# Mutating an antibody Fv against a DUF5615 domain-containing protein

The target was a DUF5615 domain-containing protein from Actinomycetota.

Target sequence: MFHHAVAERLRALGHDAVHVREIGLAATEDAVVASTARAERRAVVTENVADYAGERDVILVFVLKSHLPGGGAQSAALATALDRWAADNPDPYLGQHWPL

Starting Fv, with heavy chain (HC) and light chain (LC) each numbered sequentially: VH: QVQLQQSGGGLVQPGGSMKIFCAASGFTFSDYIMDWVRQSPEKGLEWVAEILSEANDYETYYAESVKGRFTITRDDSKSRMSLQMNSLRAEDTGIYYCSGNHNLREYWGQGTTVTVSS VL: DIQLTQTPLSLPVSLGDQASISCRSSQSEYPELIAYSLHWYLQKPGQSPKLLIYKLSNRYSGVPDRFSGSGSGTDFTLKISSVEAEDLGVYFCSQSFSDPTFGGGTKLEIK

Modelled complex:
Amino acid sequence: MFHHAVAERLRALGHDAVHVREIGLAATEDAVVASTARAERRAVVTENVADYAGERDVILVFVLKSHLPGGGAQSAALATALDRWAADNPDPYLGQHWPL
Amino acid sequence: QVQLQQSGGGLVQPGGSMKIFCAASGFTFSDYIMDWVRQSPEKGLEWVAEILSEANDYETYYAESVKGRFTITRDDSKSRMSLQMNSLRAEDTGIYYCSGNHNLREYWGQGTTVTVSS
Amino acid sequence: DIQLTQTPLSLPVSLGDQASISCRSSQSEYPELIAYSLHWYLQKPGQSPKLLIYKLSNRYSGVPDRFSGSGSGTDFTLKISSVEAEDLGVYFCSQSFSDPTFGGGTKLEIK
Repeated sequence: MFHHAVAERLRALGHDAVHVREIGLAATEDAVVASTARAERRAVVTENVADYAGERDVILVFVLKSHLPGGGAQSAALATALDRWAADNPDPYLGQHWPL
Repeated sequence: QVQLQQSGGGLVQPGGSMKIFCAASGFTFSDYIMDWVRQSPEKGLEWVAEILSEANDYETYYAESVKGRFTITRDDSKSRMSLQMNSLRAEDTGIYYCSGNHNLREYWGQGTTVTVSS
Repeated sequence: DIQLTQTPLSLPVSLGDQASISCRSSQSEYPELIAYSLHWYLQKPGQSPKLLIYKLSNRYSGVPDRFSGSGSGTDFTLKISSVEAEDLGVYFCSQSFSDPTFGGGTKLEIK
């Protein structure tokens, strides 16, 4: 799970972003997170490919922490990568996306 | 009208302490990430500290040069941010600006001068 | 920390000239993310810095279209197509890829 600051940094960049902690879905099953995102027409951003790869009819955005800088730069770098991905994908297809 | 109005500042001796303030009006302060940035002739513009919103438990970040000496806080009910500066050094001398950003909006205060001198 | 090196330090111009200001990043890893985290500010005398260009090439609200930003890798440029009197001041690049840092500034002034 990514640091909760990422959603706030994305909101500063003008995105409608939330962290699962902010909407009461922390420690919730992946299927419930996917179902919530599907119902709200939101993308799920996660590094957990195995847990989400079977979810259908949802936008999945996979980012591995190993492809980001370490330490204090990770949250800002992730927000930047997602901001760029969103600019390139204003109407993303349902399925899997790899911004990096 | 949007405004970040700064107050505090002035002359202080090395080793002393000072608190500076930034008061917001004309926007929803509680949504904004808030920062302090300082400016001196020797070092130019330097980021100092950042405080996130309540959604992130007001998490704080500090430049290495001020970590352990400076404390950033905010009071959303008063739309105000503060910077407590302790163990001040001559190198902390400069103009201190507050700034806030949210939803592609960025606002800056007018600056307040802090002079650390014997 | 990422160092940003600006050139020139001072840029004397006549009104109506084109101006070009350079910013170079010390960070070579993640070049596309650094570019997307690169911003430009203008500070007029006695004022705070004001955002001009964000995320490499996007003009902030109210910024005239004579300002443009570009670059790739570690090399970034701010251009002013026809300098006007209100454009005079000190220009700074900045990065938000990591703990924010600023370039040393470029003073745009009349010959």

All structures and binding outcomes here were computed by a prediction model, and none was measured experimentally.

## Step 1: HC S53R and HC N103H

Together, HC S53R and HC N103H ranked far lower than the starting design. HC Ser53 in CDR-H2 had hydrogen-bonded to target Glu8 through both backbone and side chain, while HC Asn103 in CDR-H3 had paired its backbone with that of target Arg11 and Ala12. The variant could not be placed on the target with confidence. Larger side chains may have disturbed these close contacts, though the mutations' effects could not be separated.

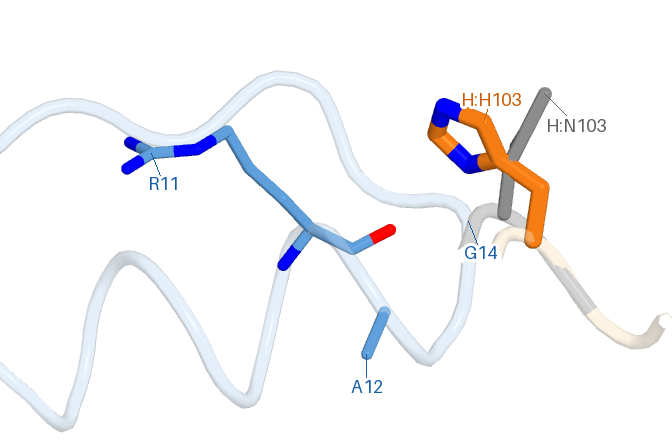
HC N103H is shown with the old side chain in gray, the new one in orange, and target Arg11, Ala12 and Gly14 in blue. Throughout, dashed lines are the polar contacts of just the one model drawn; some don't hold up in repeat predictions, and the text doesn't count them.

## Step 2: HC L52I and LC E32G

Pairing HC L52I with LC E32G left the rank about unchanged, so the starting design remained the running best. HC Leu52 had rested against target Ala5 and Glu8, and isoleucine kept only Glu8. In CDR-L1, glycine gave up the salt bridge from LC Glu32 to target Arg84. Other contacts came and went, and gains such as LC Leu33 reaching that arginine may have offset the losses.

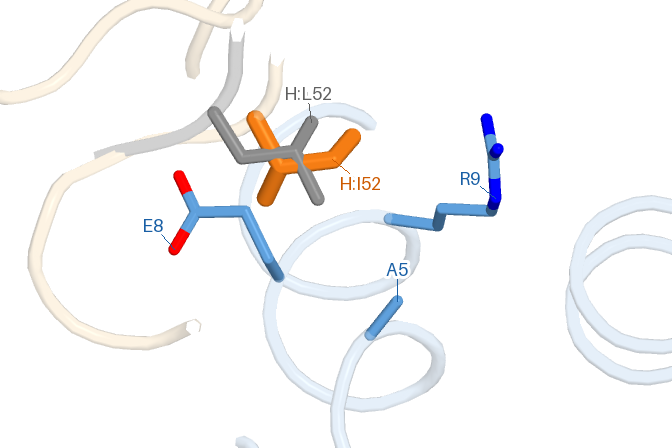
HC L52I is shown beside target Ala5, Glu8 and Arg9.

## Step 3: HC N101Y and LC N58E

The variant carrying HC N101Y and LC N58E ranked about level with the running best and was set aside. HC Asn101 in CDR-H3 had only grazed target Ala12, whereas the larger tyrosine lay against it. LC position 58, in CDR-L2, had no lasting contact with the target before or after.

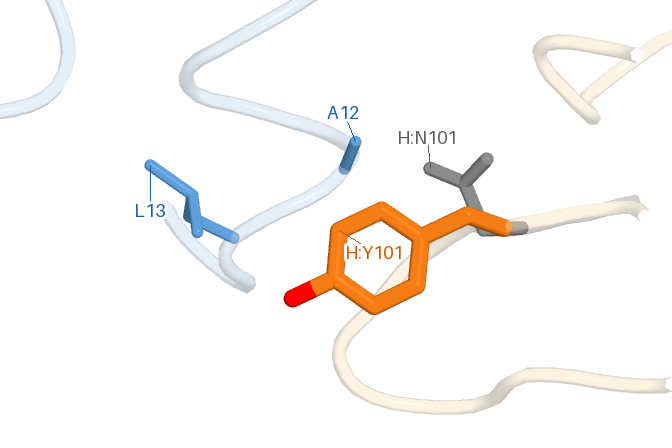
HC N101Y appears with target Ala12 and Leu13.

## Step 4: HC E59N and LC L33I

With HC E59N and LC L33I, the design ranked lower. HC position 59 just brushed target His3 and His4 in either form. LC Leu33 had sat against Thr80 and Ala81 on a target helix, and isoleucine shifted to Ala77 and Thr80. A side chain that branches near the backbone may fit that helix less well, but the charge lost from the HC could also have mattered.

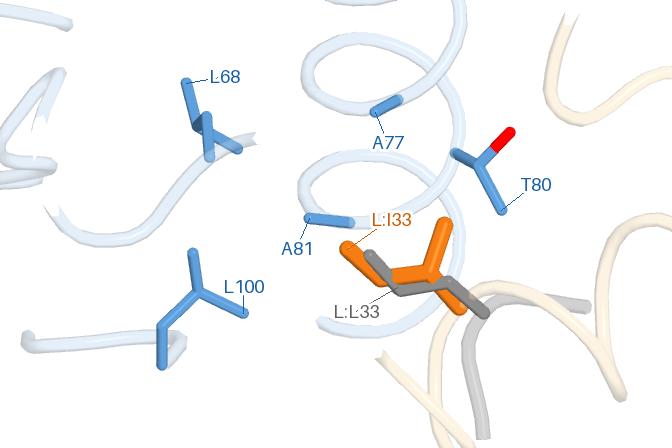
LC L33I is drawn among target Leu68, Ala77, Thr80, Ala81 and Leu100.

## Step 5: HC E50Y

On its own, HC E50Y ranked far lower. HC Glu50 in CDR-H2 had formed a salt bridge with target Arg9, and with tyrosine there, no reliable binding arrangement emerged. The arginine probably needs a negatively charged partner, and the bulky, neutral ring may also have crowded it.

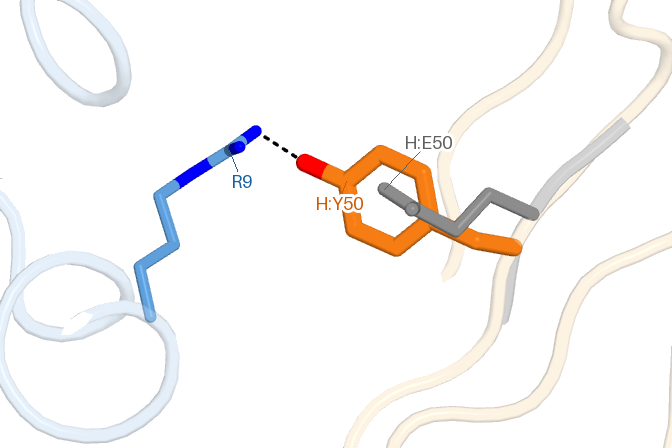
HC E50Y is shown with target Arg9.

## Step 6: HC A55T

HC A55T made little difference to the rank and was not kept. The CDR-H2 alanine had lain just within reach of target Arg11 and Glu22. Threonine made fuller contact with Glu22, but neighboring HC Asn56 lost its hydrogen bond to the backbone of target Ala5, perhaps an even trade.

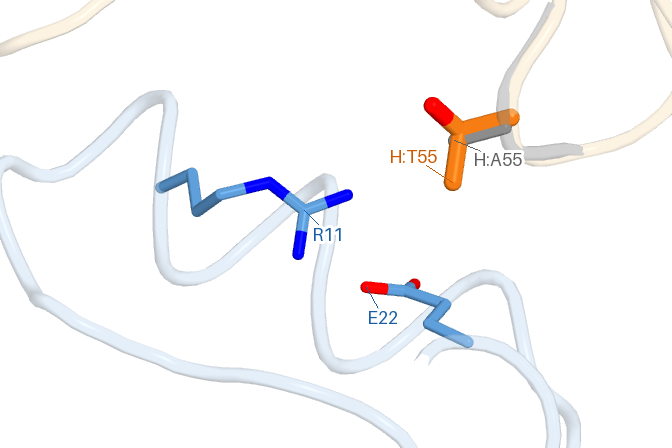
HC A55T appears beside target Arg11 and Glu22.

## Step 7: LC L33M and LC F97V

Combining LC L33M and LC F97V sent the design far lower in rank. LC Leu33 had covered target Thr80 and Ala81, and LC Phe97 in CDR-L3 had covered target Pro69 and Ala77. The variant yielded no trustworthy complex. A flexible methionine and a much smaller valine plausibly left this largely nonpolar patch poorly filled.

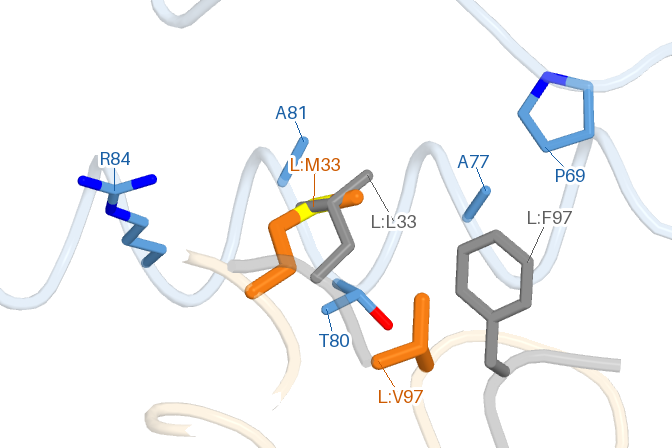
LC L33M and LC F97V are shown with target Pro69, Ala77, Thr80, Ala81 and Arg84.

## Step 8: HC N101V

HC N101V roughly tied with the running best, which was still the starting design. Like tyrosine earlier, valine turned a glancing touch on target Ala12 into a solid one. Since such different side chains fared alike, this position seemed tolerant, with little to gain from extra contact.

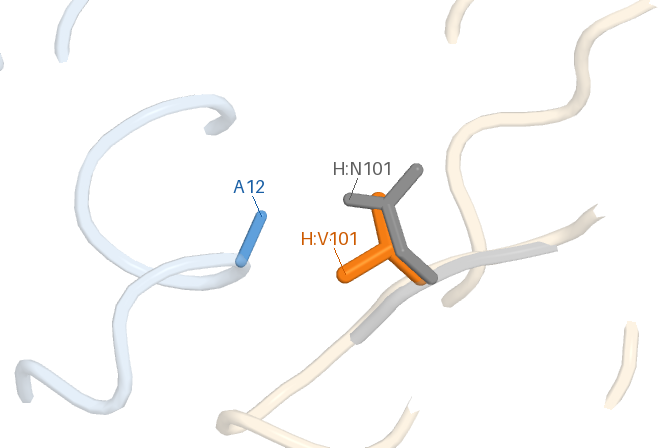
HC N101V is drawn next to target Ala12.

## Step 9: LC Y36H

LC Y36H ranked higher and became the running best. LC Tyr36 in CDR-L1 had leaned on target Thr80, Asp83 and Arg84. Histidine preserved those contacts and added hydrogen bonds to Asp83 and the backbone of Arg84. Its compact ring has nitrogens that can donate or accept hydrogen bonds, which likely suited this polar stretch of helix better than tyrosine's distant hydroxyl.

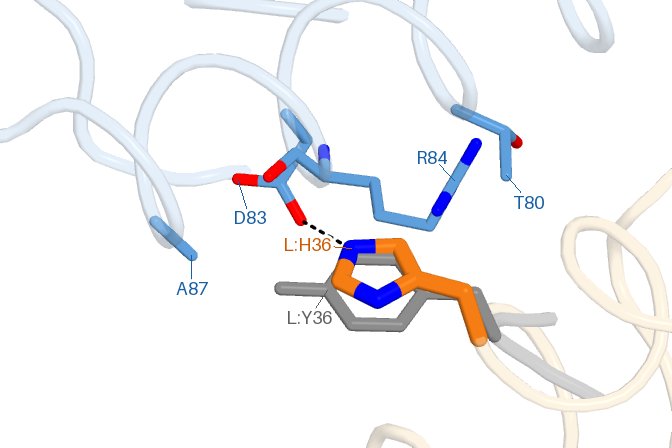
LC Y36H is shown with target Thr80, Asp83, Arg84 and Ala87.

## Step 10: HC S53A

Made on the new running best, HC S53A ranked lower. Alanine retained the backbone hydrogen bond to target Glu8 but lost the one from the serine side chain. Because the mutation removed only a hydroxyl, it suggested that this group was a useful partner for the glutamate's carboxylate.

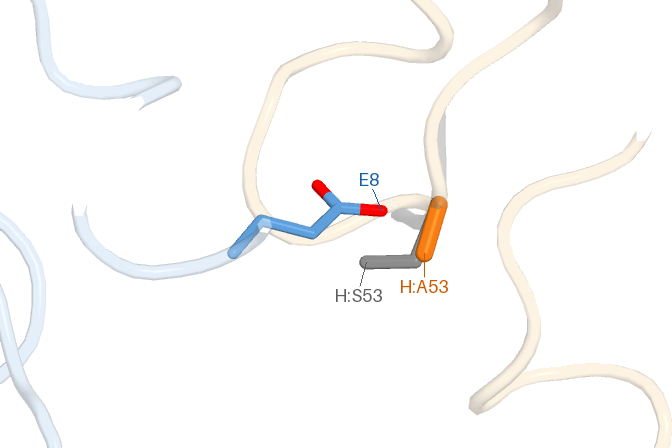
HC S53A appears with target Glu8.

## Step 11: HC A55T

HC A55T, now alongside LC His36, ranked about the same as the running best and was not carried forward. Threonine again settled against target Glu22, and this time its backbone hydrogen-bonded to target Arg21. Elsewhere, the salt bridge between LC Glu32 and target Arg84 disappeared. In both backgrounds, a local gain came with a loss elsewhere.

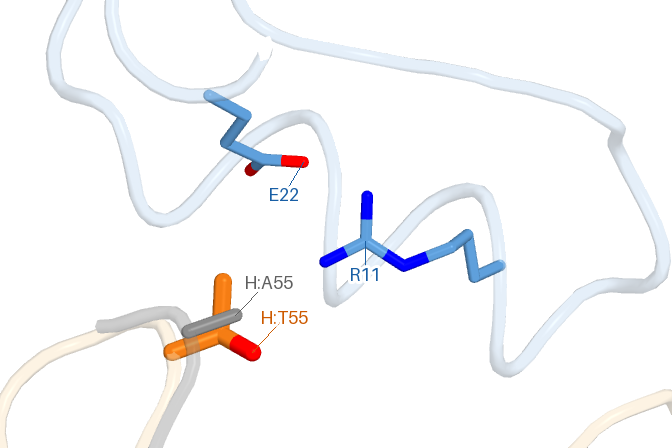
HC A55T is drawn with target Arg11 and Glu22.

## Step 12: HC N56T and LC S98T

The pair HC N56T and LC S98T ranked far higher, and both joined LC Y36H in the running best. HC Asn56 had touched and hydrogen-bonded to target His4 and Glu8, with a further bond to the backbone of Ala5. Threonine nestled against these same residues without the hydrogen bonds. In CDR-L3, LC Ser98 had scarcely reached target Ala73, whereas threonine, with its extra methyl, fitted against both Pro69 and Ala73.

HC Glu59 also gained contact with target His3, and LC Tyr30 with target His67, while LC Glu32 lost its salt bridge to target Arg84. A snugger fit apparently outweighed the lost polar bonds, although neither mutation could be credited alone.

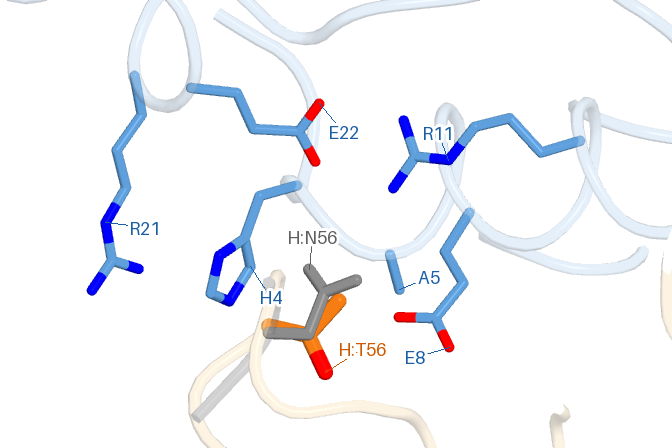
HC N56T is shown among target His4, Ala5, Glu8, Arg11, Arg21 and Glu22.

## Step 13: LC L33T and LC F97M

LC L33T with LC F97M ranked far lower than the new running best. LC Leu33 had spanned target Thr80, Ala81 and Arg84, but the shorter threonine reached only Thr80. LC Phe97 had lain across target Pro69, Ala77 and Thr80, and methionine retained only its backbone hydrogen bond with Ala77. As in step 7, reduced hydrophobic coverage was a likely cause, with each position's share unknown.

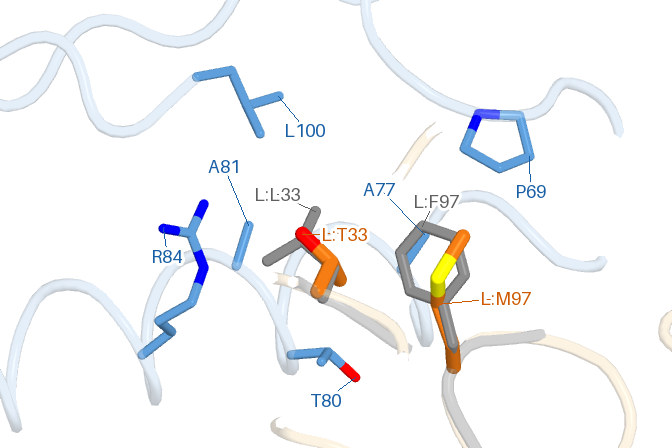
LC F97M and LC L33T appear with target Pro69, Ala77, Thr80, Ala81, Arg84 and Leu100.

## Step 14: HC T56I and LC S37N

After HC T56I and LC S37N, the design ranked far lower. Isoleucine met target His4, Ala5 and Glu8 just as threonine had. LC Ser37 had by then only skimmed target Thr80, whereas asparagine pressed against it and formed a hydrogen bond. LC Thr98 did lose touch with target Pro69, but the contacts did not readily explain so large a drop.

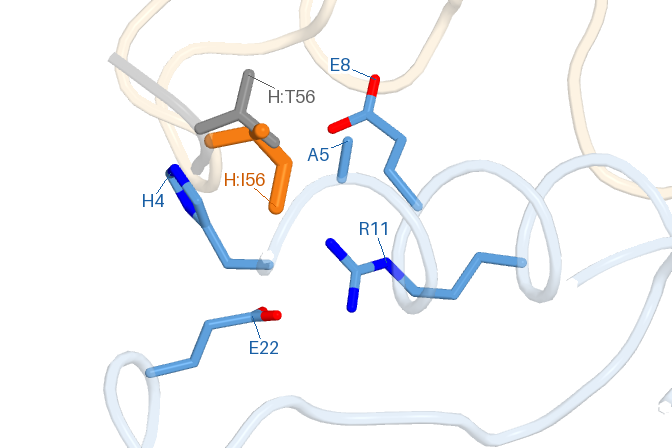
HC T56I is drawn with target His4, Ala5, Glu8, Arg11 and Glu22.

## Step 15: HC L52K and LC H36P

Introducing HC L52K and LC H36P gave a variant that ranked far lower. HC Leu52 had contacted target Ala5 and Glu8, and LC His36 had engaged target Thr80, Asp83 and Arg84. Where the variant would sit was uncertain. Lysine put a charge in place of a hydrophobic side chain, while proline removed the hydrogen-bonding ring and constrained the loop. Either could have been responsible.

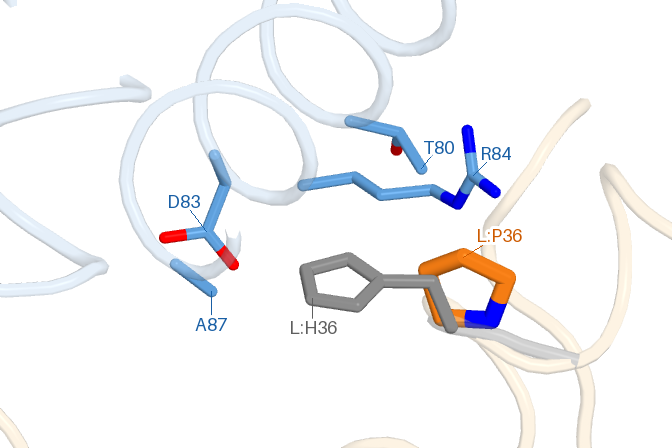
LC H36P, laid onto the earlier design's pose, is shown with target Thr80, Asp83, Arg84 and Ala87.

## The overall best: LC Y36H, HC N56T and LC S98T

The design from step 12 was the overall best. It ranked far higher than the start, and its interface was predicted with confidence.

Final sequence: VH: QVQLQQSGGGLVQPGGSMKIFCAASGFTFSDYIMDWVRQSPEKGLEWVAEILSEATDYETYYAESVKGRFTITRDDSKSRMSLQMNSLRAEDTGIYYCSGNHNLREYWGQGTTVTVSS VL: DIQLTQTPLSLPVSLGDQASISCRSSQSEYPELIAHSLHWYLQKPGQSPKLLIYKLSNRYSGVPDRFSGSGSGTDFTLKISSVEAEDLGVYFCSQSFTDPTFGGGTKLEIK

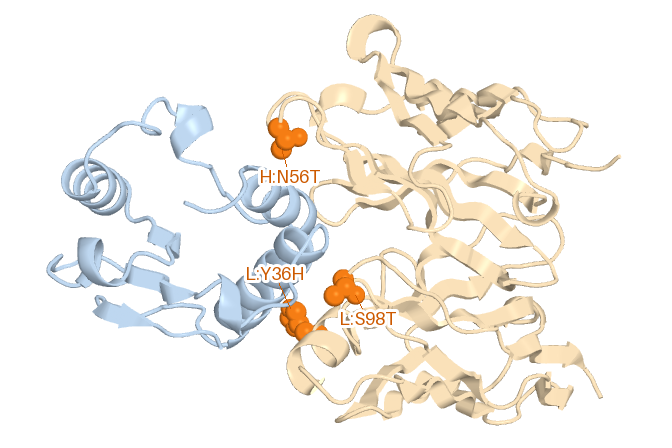
The whole final complex is shown with the target in pale blue, the binder in pale orange, and side chains that differ from the start as orange spheres.

## What this target wanted from a binder

Along the target's first helix, the predictions favored an acidic side chain at HC 50 for target Arg9 and a small hydroxyl at HC 53 for target Glu8. HC Ile33 and HC Leu52 supplied hydrophobic contact, while the backbones of HC Asn103 and HC Leu104 held the helix's end.

Around target Pro69 and the helix from Ala77 to Arg84, they favored leucine at LC 33, an aromatic phenylalanine at LC 97 and a hydrogen-bonding histidine at LC 36, with LC Lys55 pairing with target Asp83. Compact threonines at HC 56 and LC 98 together brought the largest gain in predicted binding.

Extra contact from HC 55 or HC 101 offered little, and the salt bridge from LC Glu32 appeared dispensable. The predictions argued against tyrosine at HC 50, removing the hydroxyl at HC 53, and replacing LC Leu33 and LC Phe97 together. Arginine at HC 53, lysine at HC 52, isoleucine at HC 56 and proline at LC 36 also looked risky, though each was tried only with a second mutation that was equally suspect.